# Reading a nanobody interface with a ParB domain nuclease

The starting design was a 123-residue nanobody (VHH) modelled against a bacterial ParB domain protein nuclease.

Target sequence: MNIFIKDILSIQPSQLYINKEKLGRVNKYLDSVNIEDINPLPIKKIGNNIFFTDGHTRAYALYKRGIRKIKVYWDKDDLDWDFYLNCVCLCKEEKIYSIKDLEDKIVDPEDYFELWIKRCEKMYDDLKASSN

Starting design: QVKLEESGGGSVQAGGSLRLSCAASGHIYDDYIMGWFRQVPGKEREGVARIYNFGGFAWYADSVRDRFTISQDNAKNTVYLQMNSLKLEDTAIYYCTLTRLISGRFGRDYQVWGQGTQVTVSS

The two are predicted to dock like this:
Amino acid sequence: MNIFIKDILSIQPSQLYINKEKLGRVNKYLDSVNIEDINPLPIKKIGNNIFFTDGHTRAYALYKRGIRKIKVYWDKDDLDWDFYLNCVCLCKEEKIYSIKDLEDKIVDPEDYFELWIKRCEKMYDDLKASSN
Amino acid sequence: QVKLEESGGGSVQAGGSLRLSCAASGHIYDDYIMGWFRQVPGKEREGVARIYNFGGFAWYADSVRDRFTISQDNAKNTVYLQMNSLKLEDTAIYYCTLTRLISGRFGRDYQVWGQGTQVTVSS
Repeated sequence: MNIFIKDILSIQPSQLYINKEKLGRVNKYLDSVNIEDINPLPIKKIGNNIFFTDGHTRAYALYKRGIRKIKVYWDKDDLDWDFYLNCVCLCKEEKIYSIKDLEDKIVDPEDYFELWIKRCEKMYDDLKASSN
Repeated sequence: QVKLEESGGGSVQAGGSLRLSCAASGHIYDDYIMGWFRQVPGKEREGVARIYNFGGFAWYADSVRDRFTISQDNAKNTVYLQMNSLKLEDTAIYYCTLTRLISGRFGRDYQVWGQGTQVTVSS
């Protein structure tokens, strides 16, 4: 795993919402560790898009603490990149271009499940049906 | 690397109870599902229960609904499966699982599996 540094605001989100319950847990964790000990965040590059594949809550919490340079690595998992690109496009349509744009997207766990998770599951199913 | 360690299996008479535990360690994802599958020798693995790492949202197979309860302790990255009113048909190897939520197709693909723990129900 090759770890390198990127500006947190230069990375495109692939997630429209932040789960408030998880943000609380992440903040407690960040209060208990040194910044240099935080695990790197996964990103992917496809075409002109460099985007987070995970770690939006941690990225947001770090941003709110004034951190701008973060450790990242290229996500090597065999993931559904067409689905992730649809999520990236959705974020851009909602004018979510960096982690700071998620400030008004912090929602309770019930809303996170209904507004994001169920939406993503439907988007995924629709994508697979249309690719036949 | 995420590592899963199951415990709590064993033998019990029909109508009895057991509690399985699964601790996750290593590099844990922000959004994930943990859960349990079981396998009877000669049959396919089947899903038993799964839980999101937020909100207490859980799913159960029809065959175990109202008898089994999945719960979690996020501070310890641990899930529990409380198995009550056990039946002979619950005899199986139980596997703890963990997957990334979105990239794991919302619980349809599982990235990490435990070694399994035997549950034996006798009459």

All structures and changes in binding were predictions, not measurements. Numbering runs sequentially along each chain rather than following an antibody scheme.

The binder's CDR1 set D30 and D31 against target R58 and K22. CDR2 laid aromatic rings around target Y112 and F113. CDR3 paired R100 with target D75 and D77 and placed nonpolar side chains against target F83, Y84 and I117. Each variant made swaps in the binder, starting from the best design so far.

## 1. D31E and L101I

Binder D31 formed a salt bridge with target K22 and hydrogen-bonded to Y112, while L101 lay against target I117. With these swaps, predicted affinity decreased relative to the start. The variant could not be placed reliably, but a longer acid or an earlier-branching side chain may have fitted less well.

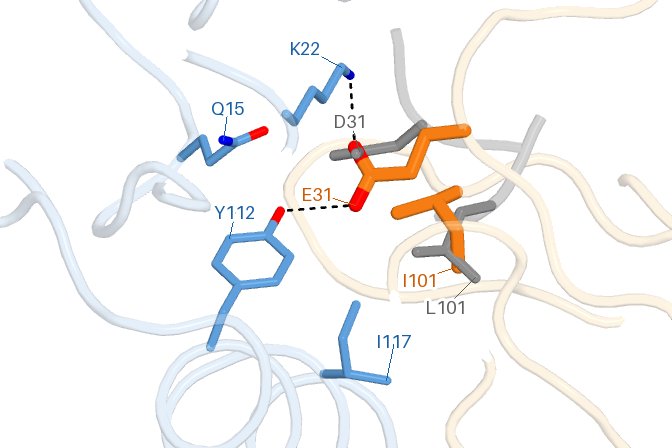
D31E and L101I near target K22, Y112 and I117, with old side chains gray, new ones orange and target residues blue. These views use one predicted model apiece and draw its polar contacts as dashes; the text follows the consensus of the predictions, so the two can differ.

## 2. Y52N and R100K

Binder Y52 touched target F113, and R100 bridged target D75 and D77 while hydrogen-bonding to the T53 backbone. In this variant, predicted recognition of the target was far poorer. No dependable pose emerged. Lysine kept the charge but perhaps could not reach several partners as arginine's broad guanidinium group can.

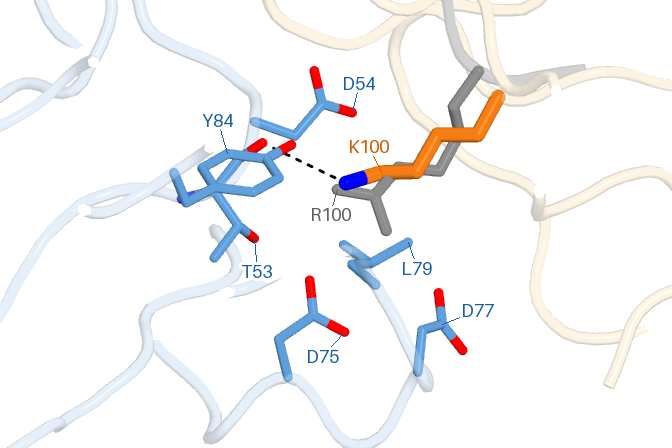
R100K beside target T53, D75 and D77.

## 3. D31N, F54I and I102L

Binder D31 paired with target K22, F54 nestled among target N19, K22, Y112, F113 and I117, and I102 met target F83 and Y84. What these swaps did was sharply reduce predicted binding. The pose was uncertain; losing a charge or a broad ring could each have contributed.

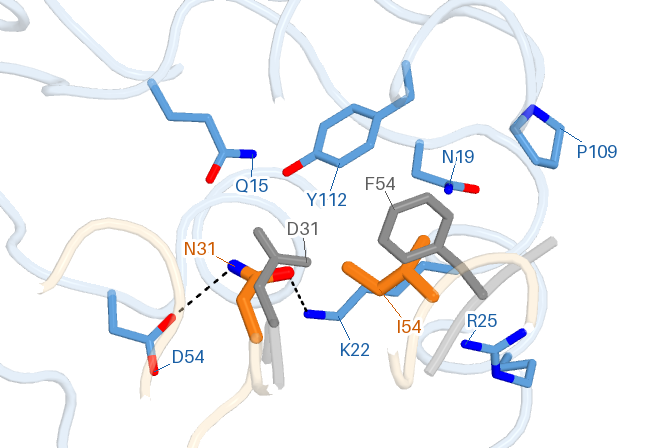
F54I and D31N among target N19, K22, R25 and Y112.

## 4. H27Y, G55L and F106R

Binder H27 touched target N39, binder G55 made a backbone hydrogen bond with target E21, and F106 covered target I117, C120 and E121. This variant was predicted to be a weaker binder than the start. Its contacts were unresolved, though replacing a flexible glycine or putting charge on a partly nonpolar patch could have been costly.

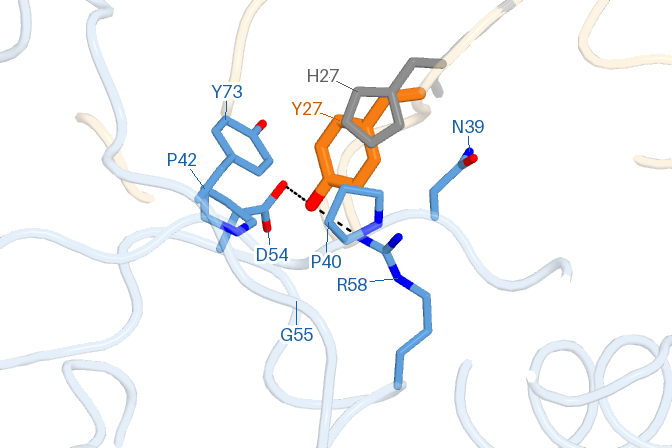
H27Y near target N39, P40 and Y73.

## 5. H27A and F57Y

Binder H27 rested on target N39, and F57 on target P109, E110 and F113. When we introduced these swaps, we saw looser predicted binding, so the start remained the best design so far. Without a trustworthy pose, the effects of the lost histidine ring and the added hydroxyl stayed unexplained.

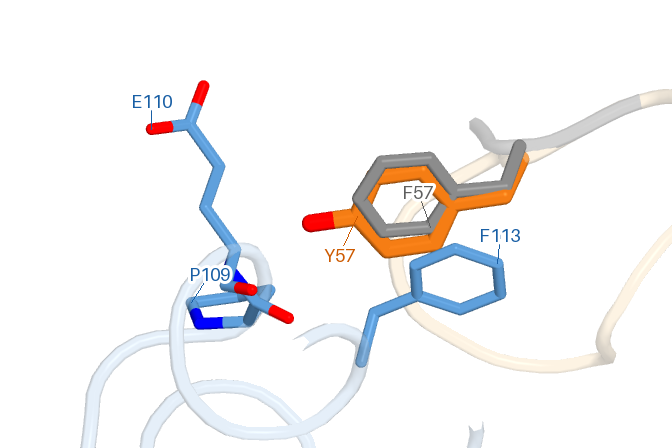
F57Y beside target P109, E110 and F113.

## 6. I102L and R105V

In CDR3, I102 touched target F83 and Y84, while R105 lay along target Y124 and hydrogen-bonded to it. With these swaps, predicted affinity increased, and both were carried forward.

L102 now met target F83 and C120, and V105 leaned on target E121. Binder D31 also left target Y112 and gained a backbone hydrogen bond with target D54. Leucine's shape may have suited the nonpolar patch better, but neither swap was tested alone.

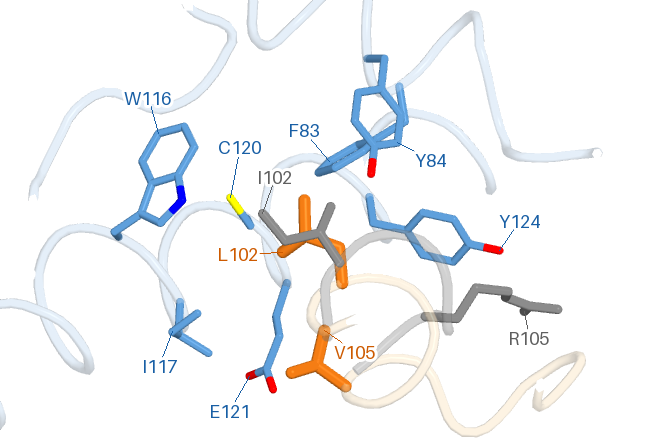
I102L and R105V near target F83, Y84, C120, E121 and Y124.

## 7. D30A, F54M and L102G

Binder D30 formed a salt bridge with target R58, F54 lay against target K22 and R25, and L102 against target F83 and C120. Predicted recognition was far poorer than for the best design so far.

The binder shifted. A30 held no lasting contact, M54 kept only target R25, and G102 merely grazed target D54. Losing both a salt bridge and nonpolar packing probably left it poorly anchored.

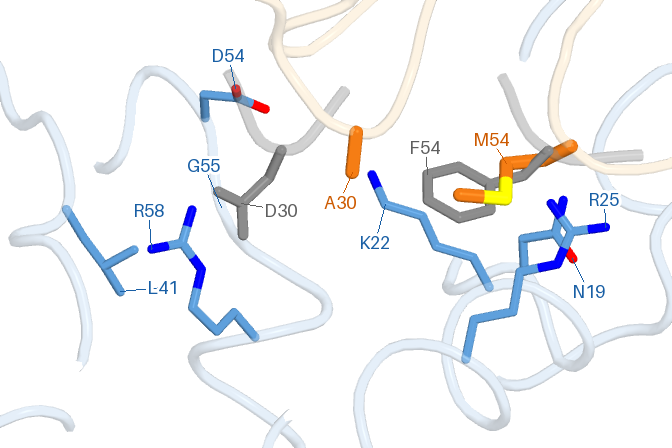
F54M and D30A near target K22, R25, D54 and R58.

## 8. D31A, R100P and F106Y

Binder D31 paired with target K22, R100 with target D75 and D77, and F106 touched target F83, E121 and Y124. The effect of these swaps was to cut predicted binding severely. No reliable pose was found, but neither alanine nor proline can form salt bridges, and proline may also have distorted CDR3.

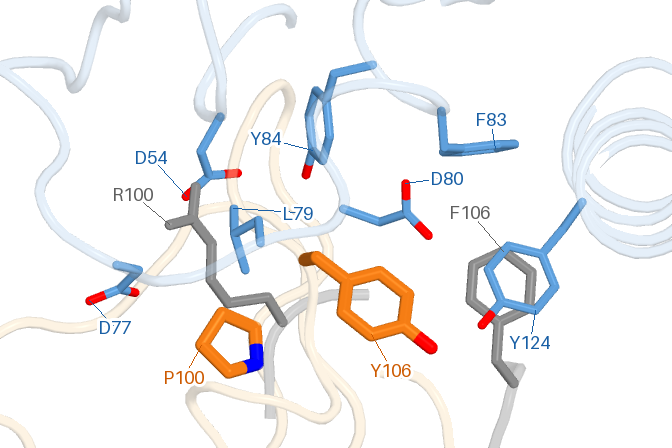
F106Y and R100P, laid onto the earlier design's pose, near target D77, L79, F83 and Y124.

## 9. F57L and F106V

Binder F57 touched target F113, while F106 spanned target F83, E121 and Y124. This variant was essentially no different from the best design so far in predicted binding, and was not kept. L57 still met target F113, and V106 retained target F83 and Y124, suggesting that smaller nonpolar groups could replace both rings.

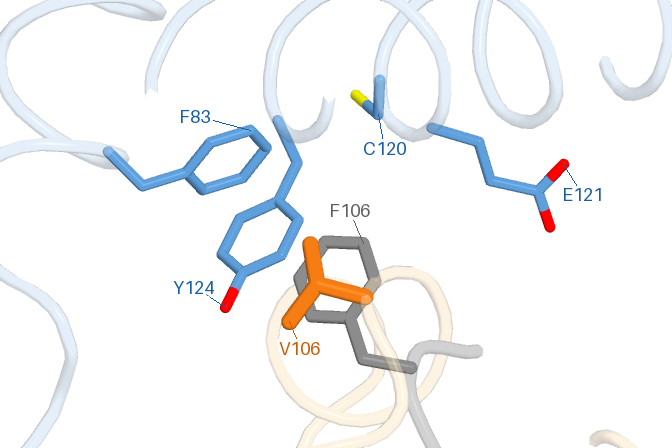
F106V beside target F83, C120, E121 and Y124.

## 10. Y52N and F106V

Binder Y52 by now had no persistent partner, while F106 lay on target F83, E121 and Y124. On introducing these swaps, we saw roughly steady predicted binding, and neither was retained.

N52 stayed free, V106 met target F83 and Y124, and binder F54 traded target R25 for Y112. Tolerance of N52 here suggested that R100K had been the costly swap in variant 2, although the backgrounds differed.

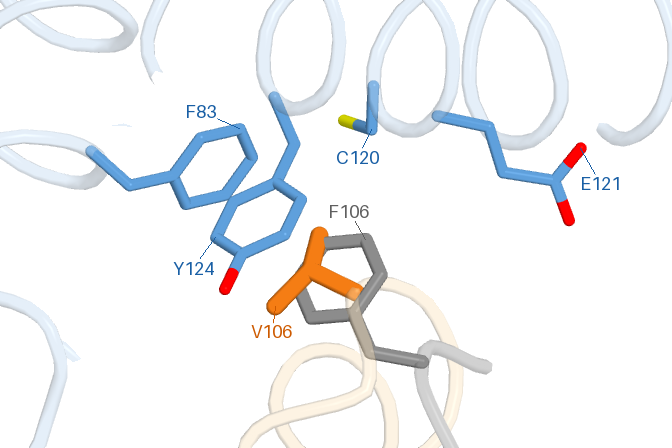
F106V with target F83, C120, E121 and Y124.

## 11. T99G and F106V

In CDR3, T99 had no regular target contact, and F106 touched target F83, E121 and Y124. With this pair, computed affinity increased, and both swaps joined the best design so far.

V106 reached those three residues plus target C120, although binder H27 and Y29 lost hydrogen bonds to target Y73 and D77. G99 made no lasting contact. Since F106V had brought no gain with other partners, glycine may have helped indirectly by letting the loop settle differently.

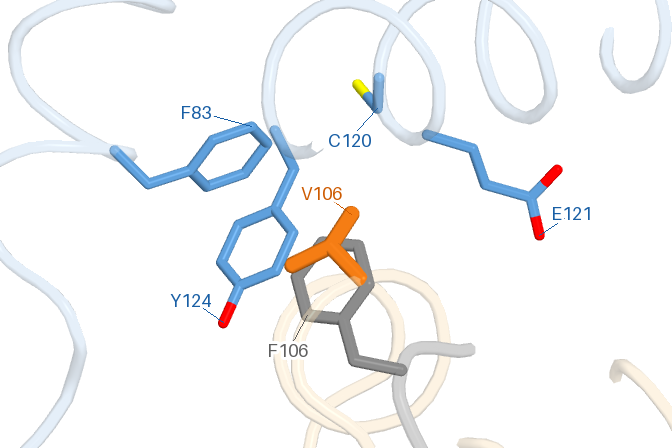
F106V among target F83, C120, E121 and Y124.

## 12. Y52N and F57L

Binder Y52 now touched target Y112, and F57 covered target P109, E110 and F113. Predicted recognition was intact but no better, so the swaps were not adopted.

N52 lost its contact and L57 kept only target F113. Meanwhile, binder Y29 regained its hydrogen bond to target D77, and F54 moved from target R25 to Y112, perhaps offsetting the losses.

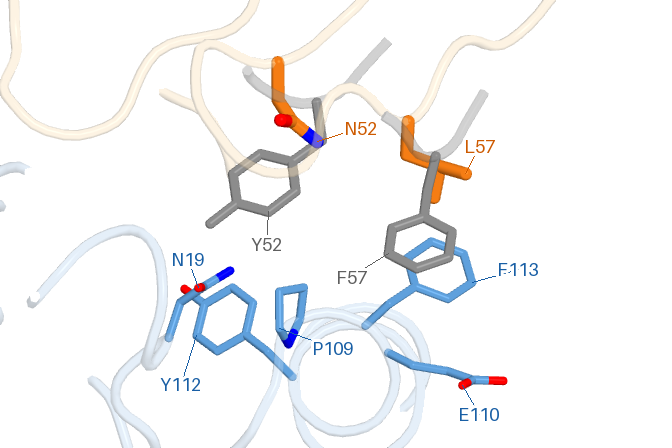
F57L and Y52N near target P109, E110, Y112 and F113.

## 13. L101F and L102D

Binder L101 rested on target I117, and L102 on target F83 and C120. What this pair did was greatly reduce modelled binding.

F101 added target W116, D102 sat against target F83 and Y84, and binder V106 lost target C120. The likeliest cost was stripping water from a charged aspartate beside aromatic rings, though the bulkier F101 may have contributed.

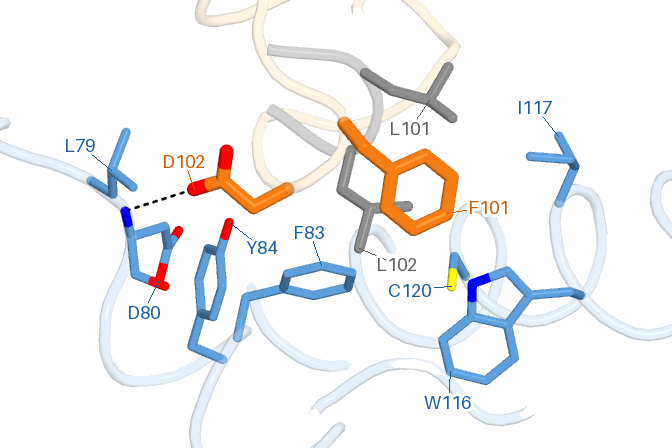
L102D and L101F near target F83, Y84, W116 and I117.

## 14. D31G and L102K

Binder D31 paired with target K22, while L102 occupied the patch at target F83 and C120. This variant was predicted to be a much weaker binder than the best design so far. Its placement was uncertain, but removing the acid and bringing charge to a nonpolar site were both plausible causes.

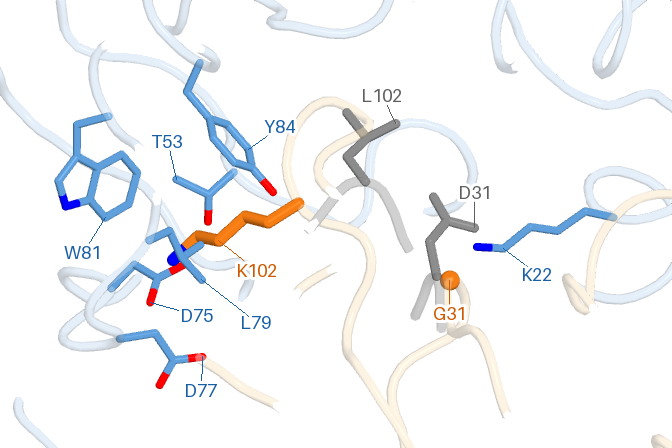
L102K and D31G, laid onto the earlier design's pose, near target K22, D77, L79 and Y84.

## 15. D30K and V105L

Binder D30 paired with target R58 despite lying near the acidic target D54, and V105 touched target I117 and E121. When these swaps went in, we saw far looser predicted binding. No convincing pose resulted. Lysine might have complemented target D54, but replacing attraction to R58 with repulsion probably mattered more; V105L's share was unknown.

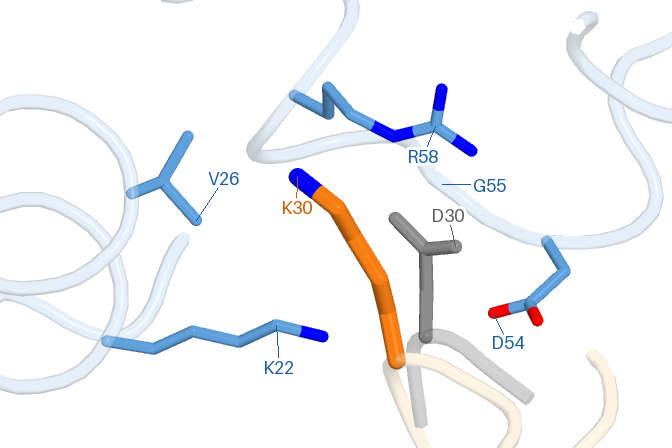
D30K, laid onto the earlier design's pose, near target K22, D54 and R58.

## 16. Y29F, D31W and L102I

Binder Y29 brushed target D54 and D77, D31 paired with target K22, and L102 met target F83 and C120. With these swaps, predicted affinity fell steeply relative to the best design so far.

F29 remained peripheral, and I102 returned to target F83 and Y84. W31 pressed against target N19, K22 and Y112 and kept the backbone hydrogen bond to target D54, but the salt bridge was gone. The added packing apparently could not compensate for the combined changes.

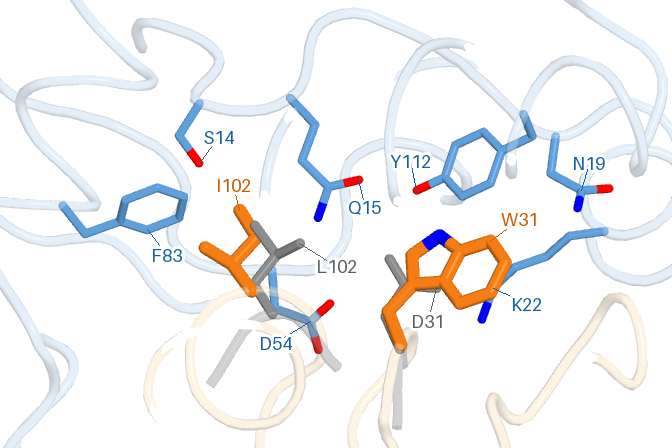
D31W and L102I near target N19, K22, F83 and Y112.

## 17. Y29R and D31G

Binder Y29 only skimmed target D54 and D77, while D31 held its salt bridge to target K22. In this variant, predicted recognition was much poorer. Contacts could not be assigned, but the result resembled every other removal of D31's charge, and an arginine near the target's acids brought no apparent rescue.

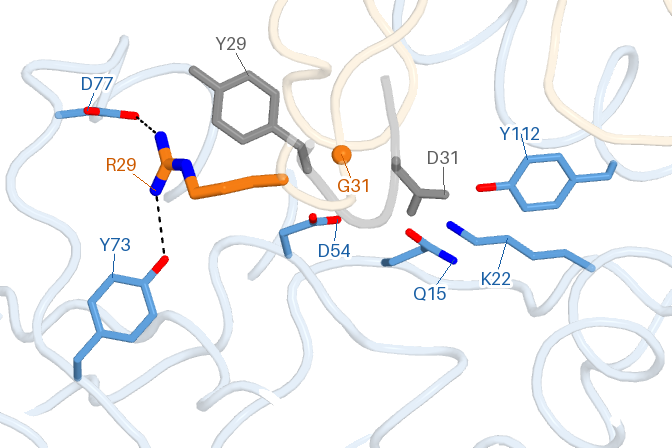
D31G and Y29R near target K22, D54 and D77.

## 18. Y52N, F57L and A58T

In CDR2, Y52 touched target Y112, F57 covered target P109, E110 and F113, and A58 had no consistent partner. What these swaps did was boost predicted binding, and all three were kept.

L57 met target F113 and I117. Binder H27 reached target M1, Y29 hydrogen-bonded to target D77, and F54 exchanged packing against target R25 for a backbone hydrogen bond, while L101 left target I117. Only A58T separated this from variant 12, so it earned the credit in this background. Like N52, however, T58 made no lasting target contact, so its effect was presumably indirect.

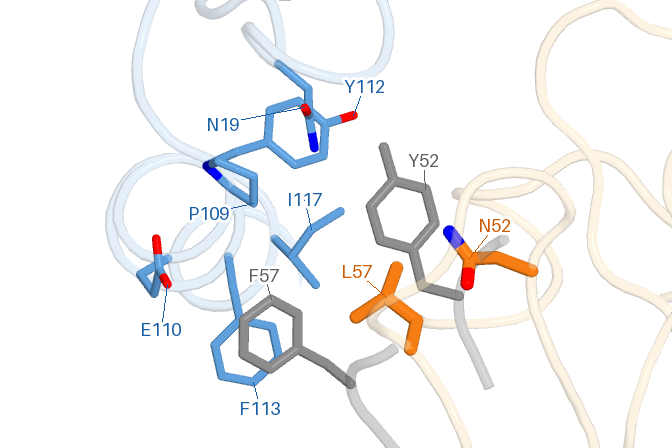
F57L and Y52N near target Y112, F113 and I117.

## What this target wants from a binder

Variant 18 was the best design overall. It carried Y52N, F57L, A58T, T99G, I102L, R105V and F106V, had a confidently modelled interface, and was predicted to bind far better than the start.

Final design: QVKLEESGGGSVQAGGSLRLSCAASGHIYDDYIMGWFRQVPGKEREGVARINNFGGLTWYADSVRDRFTISQDNAKNTVYLQMNSLKLEDTAIYYCTLGRLLSGVVGRDYQVWGQGTQVTVSS

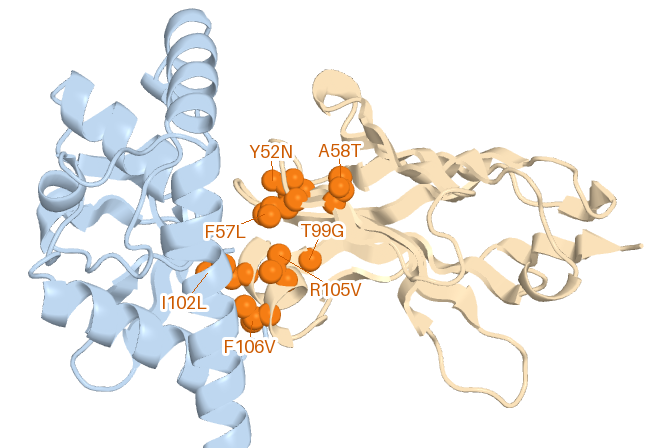
The final complex, with the target pale blue, the binder pale orange and side chains differing from the start as orange spheres.

The predictions favored three charged anchors on the binder: aspartates at 30 and 31 facing target R58 and K22, and arginine at 100 facing target D75 and D77. They also favored nonpolar packing, with F54 against target N19, K22 and Y112, and L102 and V106 against target F83 and C120. Smaller nonpolar side chains sufficed at binder positions 57, 105 and 106, and position 52 needed no ring. Binder G99 and T58 may have helped by shaping their loops.

The predictions disfavored variants that altered the charged anchors, even conservatively, replaced the ring at binder position 54, or put glycine or a charge at 102. Those swaps always came with others, so each warning rested on a recurring pattern rather than an isolated test.